# Reading an antibody interface on a Shewanella DUF4144 protein

## The starting design and how it sat

Our target was a DUF4144 family protein from Shewanella, and the sequence we worked with may be one domain of it. The binder was an antibody Fv, a heavy-chain and a light-chain variable domain. Residues are numbered sequentially along each chain shown.

Target sequence: MTTAPKNELTDVCWPALWLAAQADELVVVEDLHDLIALAGEQYRLVNVADRLIDSQLQQWCWQDNAWLHQPARCTLVELTEHFRRHAALCNVCCLEKLTFPDFTTLINTLKSID

Starting design: VH: QVQLKESGPGLVAPSQSLSITCTVSGFSLTSFSINWVRQPPEKGLEWLGMITASGGTDYNSALKSRLSITKDNSKSQVFLKMNSLQTDDTARYYCAMEFLPNLFIYWGQGTLVTVSA VL: NIMMTQSPSSLAVSAGEKVTMSCKSSQSLFDEDLKVNLLAWYQQKPGQSPKLLIYWESGRFSGVPDRFTGSGSGTDFTLTINSVQTEDLAVYYCHQSYDGNTFGGGTKLEIK

Co-folded model of the target and the binder:
């Protein structure tokens, strides 16, 4: 038996958001195959402490060559702050009062500005 | 840009030990596992072993007694050692980056090791 | 110890023809967590390192043309090239990662 941790992606509710630990960019991940495609295109390689946040605000952290499920859920408030940082990279104005009622509205808005 | 490059001795005498270095760039050894695969001339691929991001190792059961894989994360280097070489250990030796459950998406060019008296 | 058996060991076809090659595992490769078969196909062109073509039985890796199709039933897996091109000259290896790592013996594809 290897000592490598196993990916805990069974319960991901897609679509999800990939949050870089060291950057403000958010990436929409539509399903597990999309996650592999992003790695193959060299657009985005995962780093330690990167997070995956699913549509139920469950989260995973990249650690030891695996996505490991975290017990604490992300909050919509925290995710909205990450959205604002990303949107600032896209030169979107009026971000300080931007809020979202749910994950679906947030992700659809993210797709429209990307 | 992800790159892996193997460096080895080229020619080794029988009964001696082999040491090969895999130098990586474009990713961190603390984030990804590295696998070793060899290919004898005109033959197929044979998995040798791997080292995880956290430093755990696993080996091909047929070769386990002769293999050791270690790494130095700060130098971005992974080391393969194989003892008691014989002529049928002649092969091109590759290192590869593992993504998700054992998908080898980036490979080095390989280094040829010839075991000859 | 999972055994991987590929057939045929070699074949030759004309450009434009359909090619099918087989890979059989000695046991199930199905991962209950991911709900996929942990079976991959690698292409190795002459003088090159292997490249991932197909992951999890049927997923096409980035940049792989759609003429390459992976499929399977139980422990029997198939790589199909619907219209072979001259650049498809290679050896094709299946690979299991369910328990350890095992490559099949390879199928050498030649273009007449």
């Amino acid at each position: 038996m290897t000592t490598a941790p196993k990916n805990e992606l069974t319960d991901v509710c897609w679509p999800a958001l990939w949050l870089a630990a060291q950057a403000d960019e958010l990436v929409v991940v539509e399903d597990l195959h999309d996650l592999i495609a992003l790695a193959g295109e060299q657009y985005r390689l995962v780093n330690v402490a990167d997070r995956l946040i699913d549509s139920q605000l469950q989260q995973w952290c990249w650690q030891d060559n695996a996505w490991l499920h975290q017990p604490a859920r992300c909050t919509l408030v925290e995710l909205t702050e990450h959205f604002r940082r990303h949107a600032a990279l896209c030169n979107v104005c009026c971000l300080e009062k931007l809020t979202f009622p749910d994950f679906t509205t947030l992700i659809n808005t993210l797709k429209s500005i990307d | 840009q992800v790159q892996l490059k193997e460096s080895g001795p080229g020619l080794v005498a029988p009964s001696q030990s082999l040491s090969i270095t895999c130098t990586v760039s474009g990713f961190s050894l603390t984030s990804f596992s590295i696998n070793w695969v060899r290919q004898p001339p005109e033959k197929g691929l044979e998995w040798l072993g791997m080292i995880t991001a956290s430093g755990g190792t696993d080996y091909n059961s047929a070769l386990k007694s002769r293999l050791s894989i270690t790494k130095d994360n700060s130098k971005s280097q992974v080391f393969l050692k194989m003892n008691s070489l014989q002529t049928d250990d002649t092969a091109r030796y590759y290192c590869a980056m593992e993504f998700l459950p054992n998908l080898f998406i980036y490979w080095g060019q390989g280094t040829l090791v010839t075991v000859s008296a | 110890n999972i055994m991987m058996t590929q057939s045929p060991s070699s074949l030759a076809v004309s450009a434009g023809e359909k090619v099918t090659m087989s890979c059989k595992s000695s046991q199930s490769l199905f991962d209950e967590d991911l709900k996929v078969n942990l079976l991959a196909w690698y292409q190795q062109k002459p003088g090159q390192s292997p490249k991932l073509l197909i992951y999890w039985e049927s997923g096409r890796f980035s940049g792989v043309p759609d003429r390459f199709t992976g499929s399977g039933s139980g422990t029997d897996f198939t790589l199909t090239i619907n219209s072979v091109q001259t650049e498809d000259l290679a050896v094709y290896y299946c690979h299991q990662s369910y328990d350890g790592n095992t490559f099949g013996g390879g199928t050498k594809l030649e273009i007449k």

The structures and binding effects described here, however plausible, were computed, never measured.

The modelled site had three parts. A helix, from the target's Leu32 to Glu41, offered a greasy face around Ile36. Beside it lay Trp62, with Asp64 and Asn65 close by. The flexible start of the chain, from Met1 to Thr10, ran along the edge.

The heavy chain did most of the work. CDR-H1 reached Val46, Val48, Trp62 and Asn65, CDR-H2 sat on Asp64, and CDR-H3 pushed Phe99, Leu100 and Leu103 towards Ile36. The light chain covered the helix with Tyr55, Trp56 and Phe61, while its Asp31 and Asp33 formed salt bridges with the target's Lys6.

## The light-chain edge: CDR-L1

The first mutant carried L34H in the light chain. Leu34 sat in CDR-L1, and made only slight contact with the target's Leu32. What would a histidine do there?

The modelled interface deteriorated, and the parent sequence stayed as it was. His34 could not be placed with confidence, so the contacts don't explain the result. One possible reason is that histidine is more polar than leucine and suited a leucine neighbor less well.

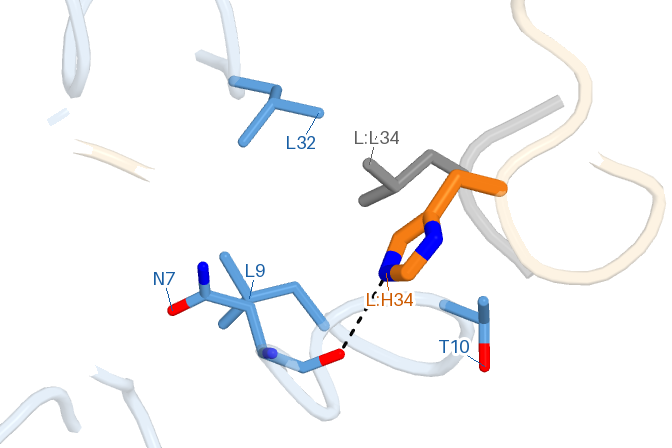
Light-chain L34H, with the target's Asn7, Leu9, Thr10 and Leu32; the old side chain is gray, the new one orange and the target blue. These views use one predicted model apiece and draw its polar contacts as dashes; the discussion ignores those that don't recur across predictions.

The next mutant combined heavy-chain G26E with light-chain D33T. Gly26, in CDR-H1, only grazed the target's Leu45. Asp33 had more to lose: its salt bridge with Lys6, plus a hydrogen bond from its backbone to Thr10.

Prediction put this mutant level with the parent sequence, which was kept. Glu26 still only grazed Leu45, and Thr33 was left with light contact to Asn7 and Thr10. Threonine has no charge to offer a lysine, so the salt bridge perhaps contributed little, though a small effect of G26E could have masked its loss.

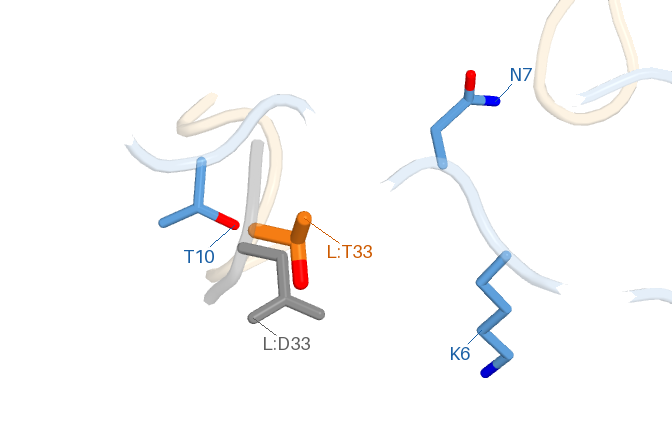
Light-chain D33T, with the target's Lys6, Asn7 and Thr10.

## CDR-H3 on the helix, CDR-H2 on Asp64

We moved to the middle of the interface with a double mutant, heavy-chain F99Y and P101D. Phe99 was packed among the target's Ile36, Ala39 and Trp62. Pro101 was close to Asn7 without making much of it.

This brought a predicted gain, and both mutations entered the parent sequence. Tyr99 kept all of the old packing and added a side-chain hydrogen bond to the backbone of Leu35. Asp101 still had only slight contact with Asn7, and heavy-chain Ser33 lost its hydrogen bond to Asn65. The likely reason is that tyrosine kept the aromatic ring while adding a polar group, but the two mutations were never separated.

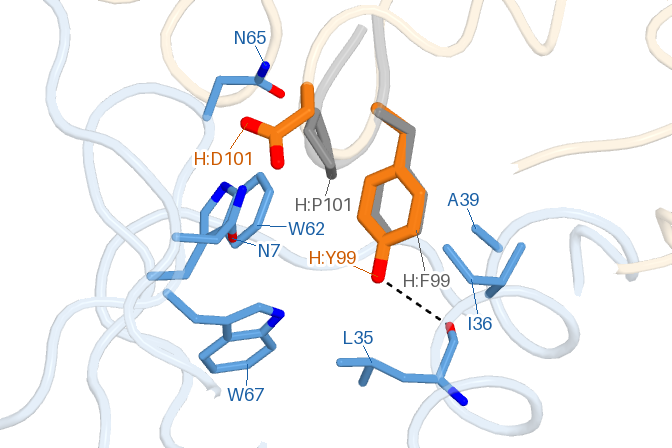
Heavy-chain F99Y and P101D, with the target's Asn7, Leu35, Ile36, Ala39, Trp62, Asn65 and Trp67.

Then came heavy-chain A53M, on its own. Ala53 sat in CDR-H2, resting against the target's Asp64 and hydrogen-bonding to it through its backbone.

The predicted loss was large, so Ala53 stayed. No reliable placement emerged for Met53. Since methionine is much bulkier than alanine, and greasy beside a charged aspartate, it probably fitted this close contact poorly.

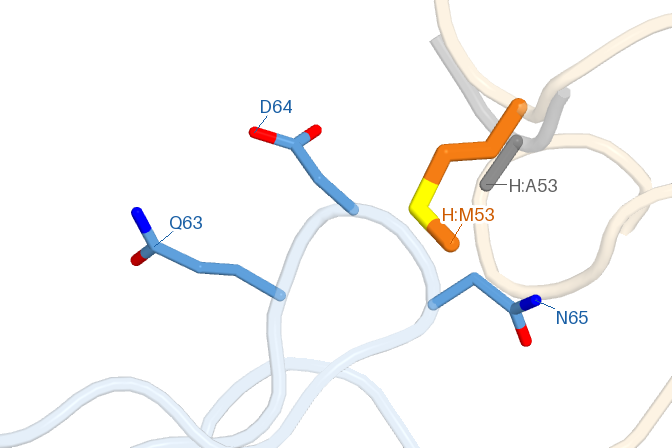
Heavy-chain A53M, with the target's Gln63, Asp64 and Asn65.

## CDR-H1 over Val46 and Trp62

Two mutations in CDR-H1 came next, heavy-chain F27L and T30L. Both residues were peripheral: Phe27 brushed the target's Leu45, and Thr30 brushed Val48.

No meaningful change was predicted, and neither mutation was adopted. Leu27 and Leu30 touched the same residues just as lightly as before. With so little contact at either position, there was probably little to win or lose.

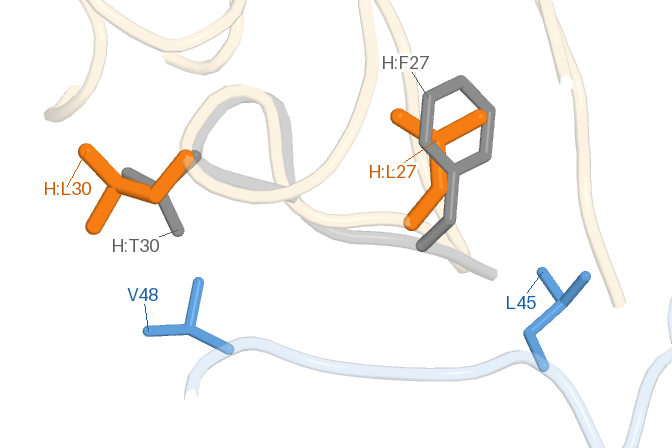
Heavy-chain T30L and F27L, with the target's Leu45 and Val48.

A few residues along, the next mutant had the single mutation F32Y in the heavy chain. Phe32 was already well used, packed against the target's Leu45, Val46 and Trp62.

The modelled interface improved, and F32Y joined the parent sequence. Tyr32 held on to all three packing partners, and its side chain gained a hydrogen bond to the backbone of Val46. Because this mutation was tested alone, the predicted gain belongs to it, and the added polar group is the likely cause.

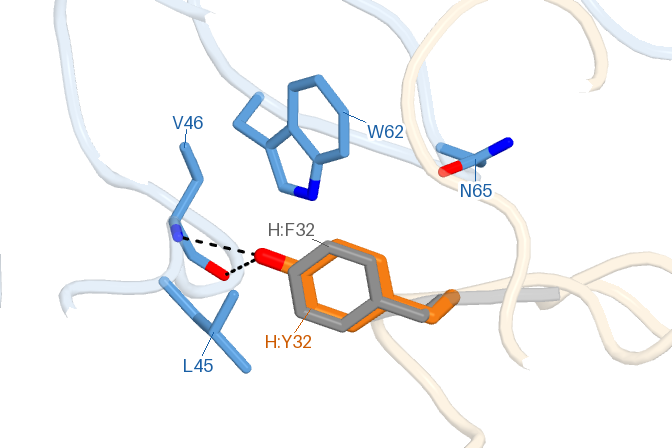
Heavy-chain F32Y, with the target's Leu45, Val46, Trp62 and Asn65.

## Between the heavy-chain loops and CDR-L2

The following mutant paired S54T in CDR-H2 with Y99S in CDR-H3, both in the heavy chain. Ser54 hydrogen-bonded to the target's Asp64 through both backbone and side chain. Tyr99 had its packing on Ile36, Ala39 and Trp62, and its hydrogen bond to the backbone of Leu35.

The prediction fell a long way, and the parent sequence was unchanged. Neither new residue had a trustworthy position. Serine is far too small to replace a tyrosine's packing, which may account for much of the loss, but S54T could have contributed too.

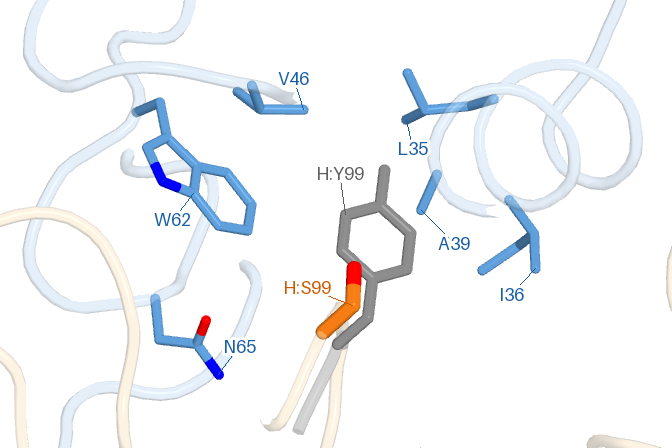
Heavy-chain Y99S, with the target's Leu35, Ile36, Ala39, Val46, Trp62 and Asn65.

Next, heavy-chain L100T was combined with light-chain S62D. Leu100, in CDR-H3, packed on the target's Ile36 and Trp62. Ser62, in CDR-L2, had loose contact with Ala37 and Gly40.

The modelled interface deteriorated, and we went back to the parent sequence. Thr100 gave up its packing for a hydrogen bond to Asn7, while Asp62 settled against Gly40. Perhaps one polar contact did not repay the lost greasy surface, although the aspartate's share is unknown.

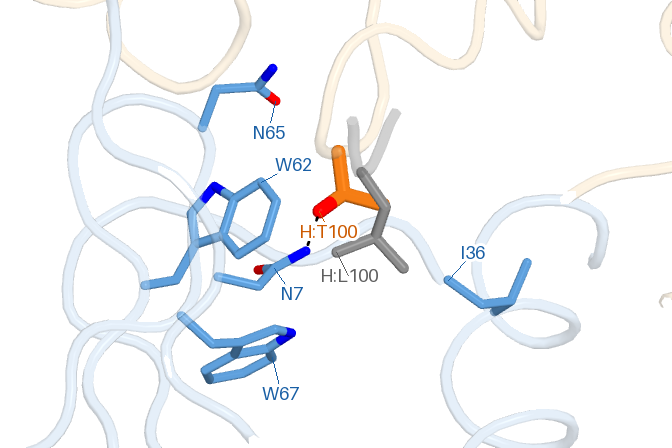
Heavy-chain L100T, with the target's Asn7, Ile36, Trp62, Asn65 and Trp67.

Back in CDR-H1, a mutant carried S31Y and S33H in the heavy chain. Ser31 used its side chain to hydrogen-bond to the backbone of the target's Val48, and its own backbone to bond with Trp62 and with the backbone of Asn65. Ser33 made only light contact with Asn65.

Here the predicted gain was large, and both mutations were carried forward. Tyr31 kept the two bonds made by its backbone, gave up the one to Val48, and packed on Val46, Asn47 and Trp62. His33 packed on Asp64 and Asn65. Two small side chains had become two larger, ring-bearing ones, which probably covered more of the target; how the gain divided between them is unknown.

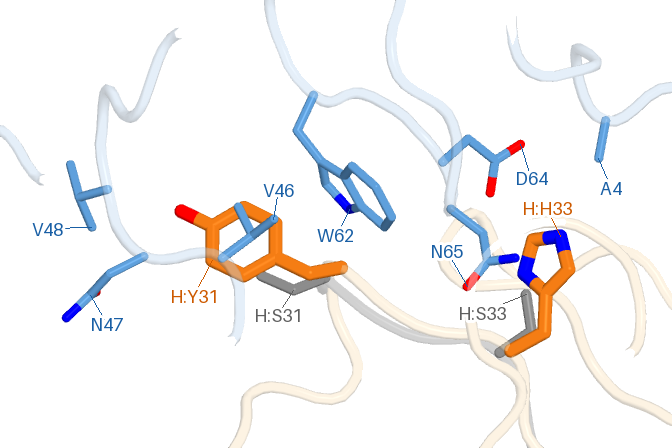
Heavy-chain S31Y and S33H, with the target's Ala4, Val46, Asn47, Val48, Trp62, Asp64 and Asn65.

We then looked at heavy-chain D101N together with light-chain F61L. By now Asp101 was hydrogen-bonded to the target's Asn7. Phe61, in CDR-L2, packed on Ile36 and Gly40.

A large predicted loss followed, and neither mutation was kept. Asn101 still bonded to Asn7, whereas Leu61 kept Gly40 but lost Ile36. Leucine's smaller, non-aromatic side chain may be part of the reason, yet that single lost contact hardly explains so big a drop.

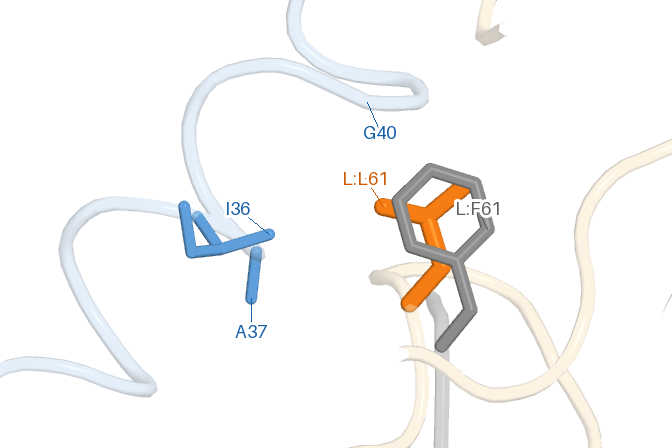
Light-chain F61L, with the target's Ile36, Ala37 and Gly40.

## CDR-H1 again, with its neighbors

One mutant changed Tyr31 again, with heavy-chain Y31I and D58M. Tyr31 had its packing on the target's Val46, Asn47 and Trp62, plus its two backbone bonds. Asp58, in CDR-H2, packed on Met1 and used its side chain to hydrogen-bond to that residue's backbone.

The prediction was worse, and the parent sequence stood. Ile31 kept the backbone bonds but lost Val46, and Met58 had only faint contact with Met1 and Thr2. Elsewhere, heavy-chain Tyr106 lost a hydrogen bond to the backbone of Gly40. Isoleucine lacks tyrosine's broad ring, a plausible cause, but D58M was changed at the same time.

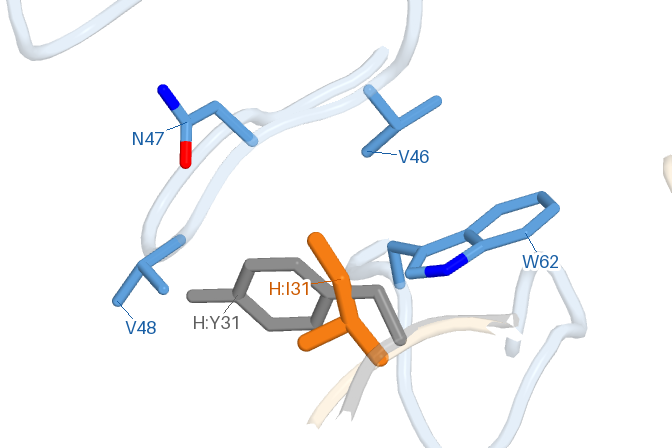
Heavy-chain Y31I, with the target's Val46, Asn47, Val48 and Trp62.

Position 31 came up once more, as heavy-chain Y31T beside light-chain Y55N. Tyr31 was in the role just described. Tyr55, a light-chain framework residue, packed on the target's His33 and Ile36 and hydrogen-bonded to His33.

The modelled interface deteriorated badly, so both tyrosines stayed. Neither replacement could be positioned with confidence. Both were smaller and lacked an aromatic ring, so lost packing is a reasonable inference, with the blame undivided.

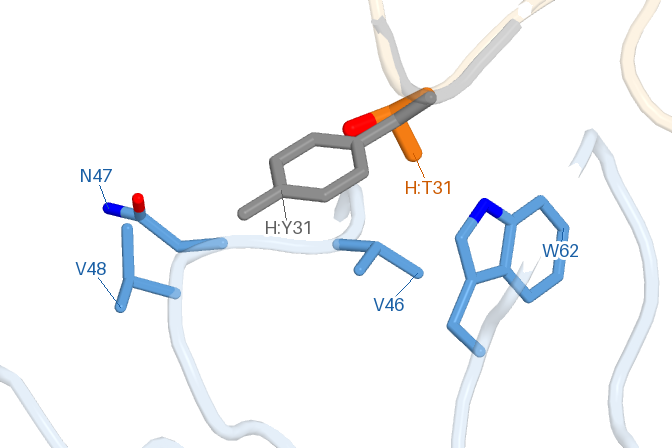
Heavy-chain Y31T, laid onto the earlier design's pose, with the target's Val46, Asn47, Val48 and Trp62.

Next we paired heavy-chain L100S with light-chain D99E. Leu100 now packed on the target's Asn7, Ile36 and Trp62, and its backbone hydrogen-bonded to Asn65. Asp99, in CDR-L3, was just within reach of Met1.

Another large predicted loss resulted, and the parent sequence was retained. The model placed neither new residue reliably. Serine is smaller and more polar than leucine, and probably a poor substitute against Ile36 and Trp62, though D99E was not tested separately.

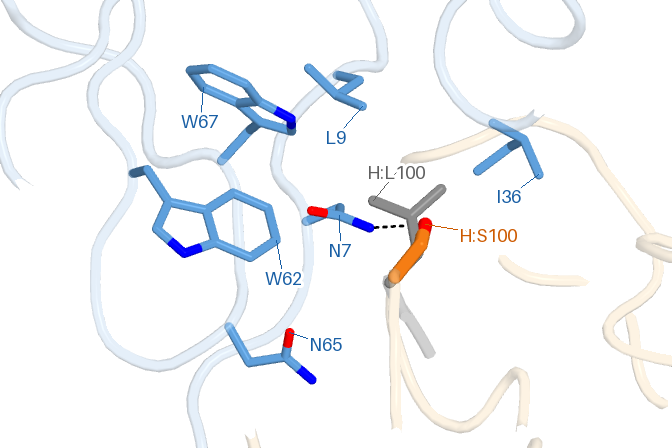
Heavy-chain L100S, with the target's Asn7, Leu9, Ile36, Trp62, Asn65 and Trp67.

## CDR-H2 and CDR-L2 at the two sides

Heavy-chain D58S and light-chain S62P made up the next mutant. Asp58 was still packed on the target's Met1 and bonded to its backbone. Ser62 now had side-chain hydrogen bonds to the backbones of Ala37 and Glu41, and packed on Gly40 and Glu41.

The prediction barely moved, and the parent sequence was kept. Ser58 still packed on Met1 without the hydrogen bond. Pro62 lost its hydrogen bonds too, but packed on Ala37, Gly40 and Glu41. That retained packing may have made up for the lost polar contacts.

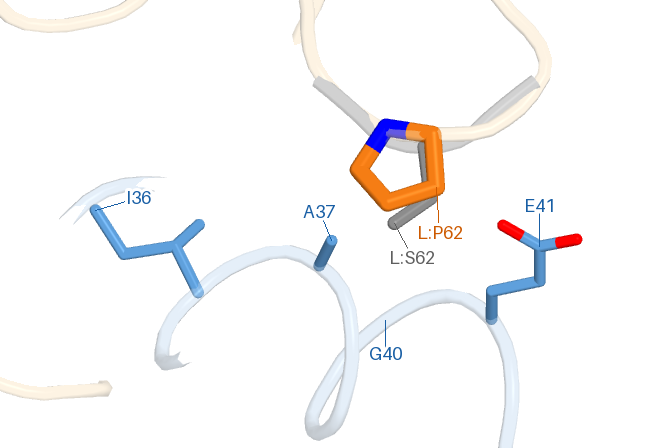
Light-chain S62P, with the target's Ile36, Ala37, Gly40 and Glu41.

The next pair was heavy-chain H33S, which restored the original serine, and light-chain F61Y. His33 packed on the target's Asp64 and Asn65; Phe61 packed on Ile36 and Gly40.

A predicted loss came out of it, and neither mutation was accepted. Ser33 had only slight contact with Asn65, while Tyr61 kept both of Phe61's partners. The contacts therefore point towards the smaller serine, but they cannot clear F61Y.

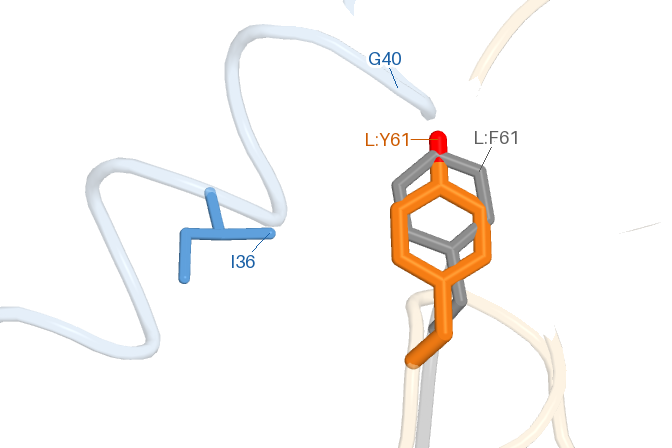
Light-chain F61Y, with the target's Ile36 and Gly40.

Heavy-chain A53L was then combined with light-chain S62A. Ala53 still lay against the target's Asp64, with its backbone hydrogen bond. Ser62 had the same bonds to Ala37 and Glu41 as before.

The predicted loss was large, and the parent sequence held. Neither Leu53 nor Ala62 had a dependable placement. Leucine, like methionine before it, is bulkier than alanine, so crowding at position 53 is a fair suspicion; alanine at 62 also could not make the serine's side-chain hydrogen bonds.

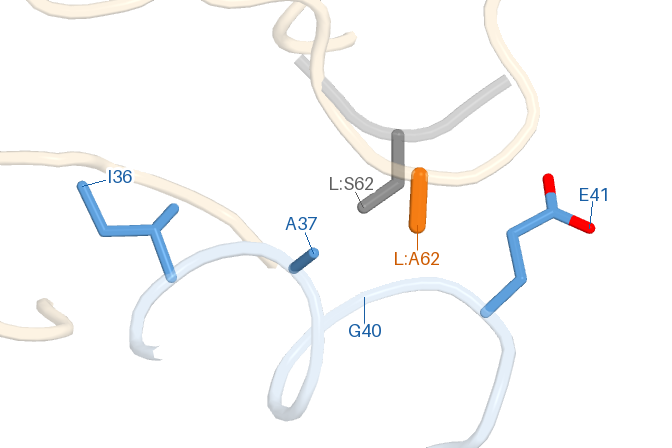
Light-chain S62A, with the target's Ile36, Ala37, Gly40 and Glu41.

That left the S31Y and S33H mutant as the overall best. It differed from the starting design by five heavy-chain mutations: S31Y, F32Y, S33H, F99Y and P101D. The total predicted gain was large, with moderate confidence in the modelled interface.

Final design: VH: QVQLKESGPGLVAPSQSLSITCTVSGFSLTYYHINWVRQPPEKGLEWLGMITASGGTDYNSALKSRLSITKDNSKSQVFLKMNSLQTDDTARYYCAMEYLDNLFIYWGQGTLVTVSA VL: NIMMTQSPSSLAVSAGEKVTMSCKSSQSLFDEDLKVNLLAWYQQKPGQSPKLLIYWESGRFSGVPDRFTGSGSGTDFTLTINSVQTEDLAVYYCHQSYDGNTFGGGTKLEIK

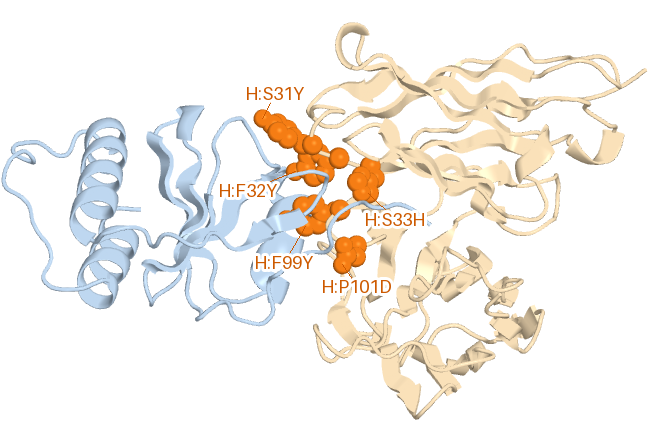
The whole final complex, with the target pale blue, the binder pale orange and the side chains that differ from the start as orange spheres.

## What this target wants from a binder

The predictions favored aromatic side chains with a polar group where the heavy chain met Val46, Trp62 and the helix. Tyrosine at heavy-chain 32 had the clearest support, having been tested alone. Tyrosines at 31 and 99 fitted the same pattern, but always changed alongside something else. At 33, histidine looked better than serine, with the same reservation.

Leu100 appeared to need its greasy bulk against Ile36 and Trp62, since threonine and serine both came out worse in paired mutants. Ala53 seemed to need to stay small beside Asp64: methionine alone cost a great deal, and leucine did no better in a pair. Asp101 reached Asn7, but its own value was never isolated.

On the light chain, the predictions favored keeping Leu34, and probably the aromatic Tyr55 and Phe61 over the helix. Position 62 accepted proline without a predicted penalty, while aspartate and alanine appeared only in mutants that fared worse.

Some contacts looked expendable. Mutants that lost Asp33's salt bridge or Asp58's hydrogen bond held level, and leucines at the lightly touching positions 27 and 30 brought nothing. What the predictions advised against was shrinking the central packing residues, or crowding the tight spot beside Asp64.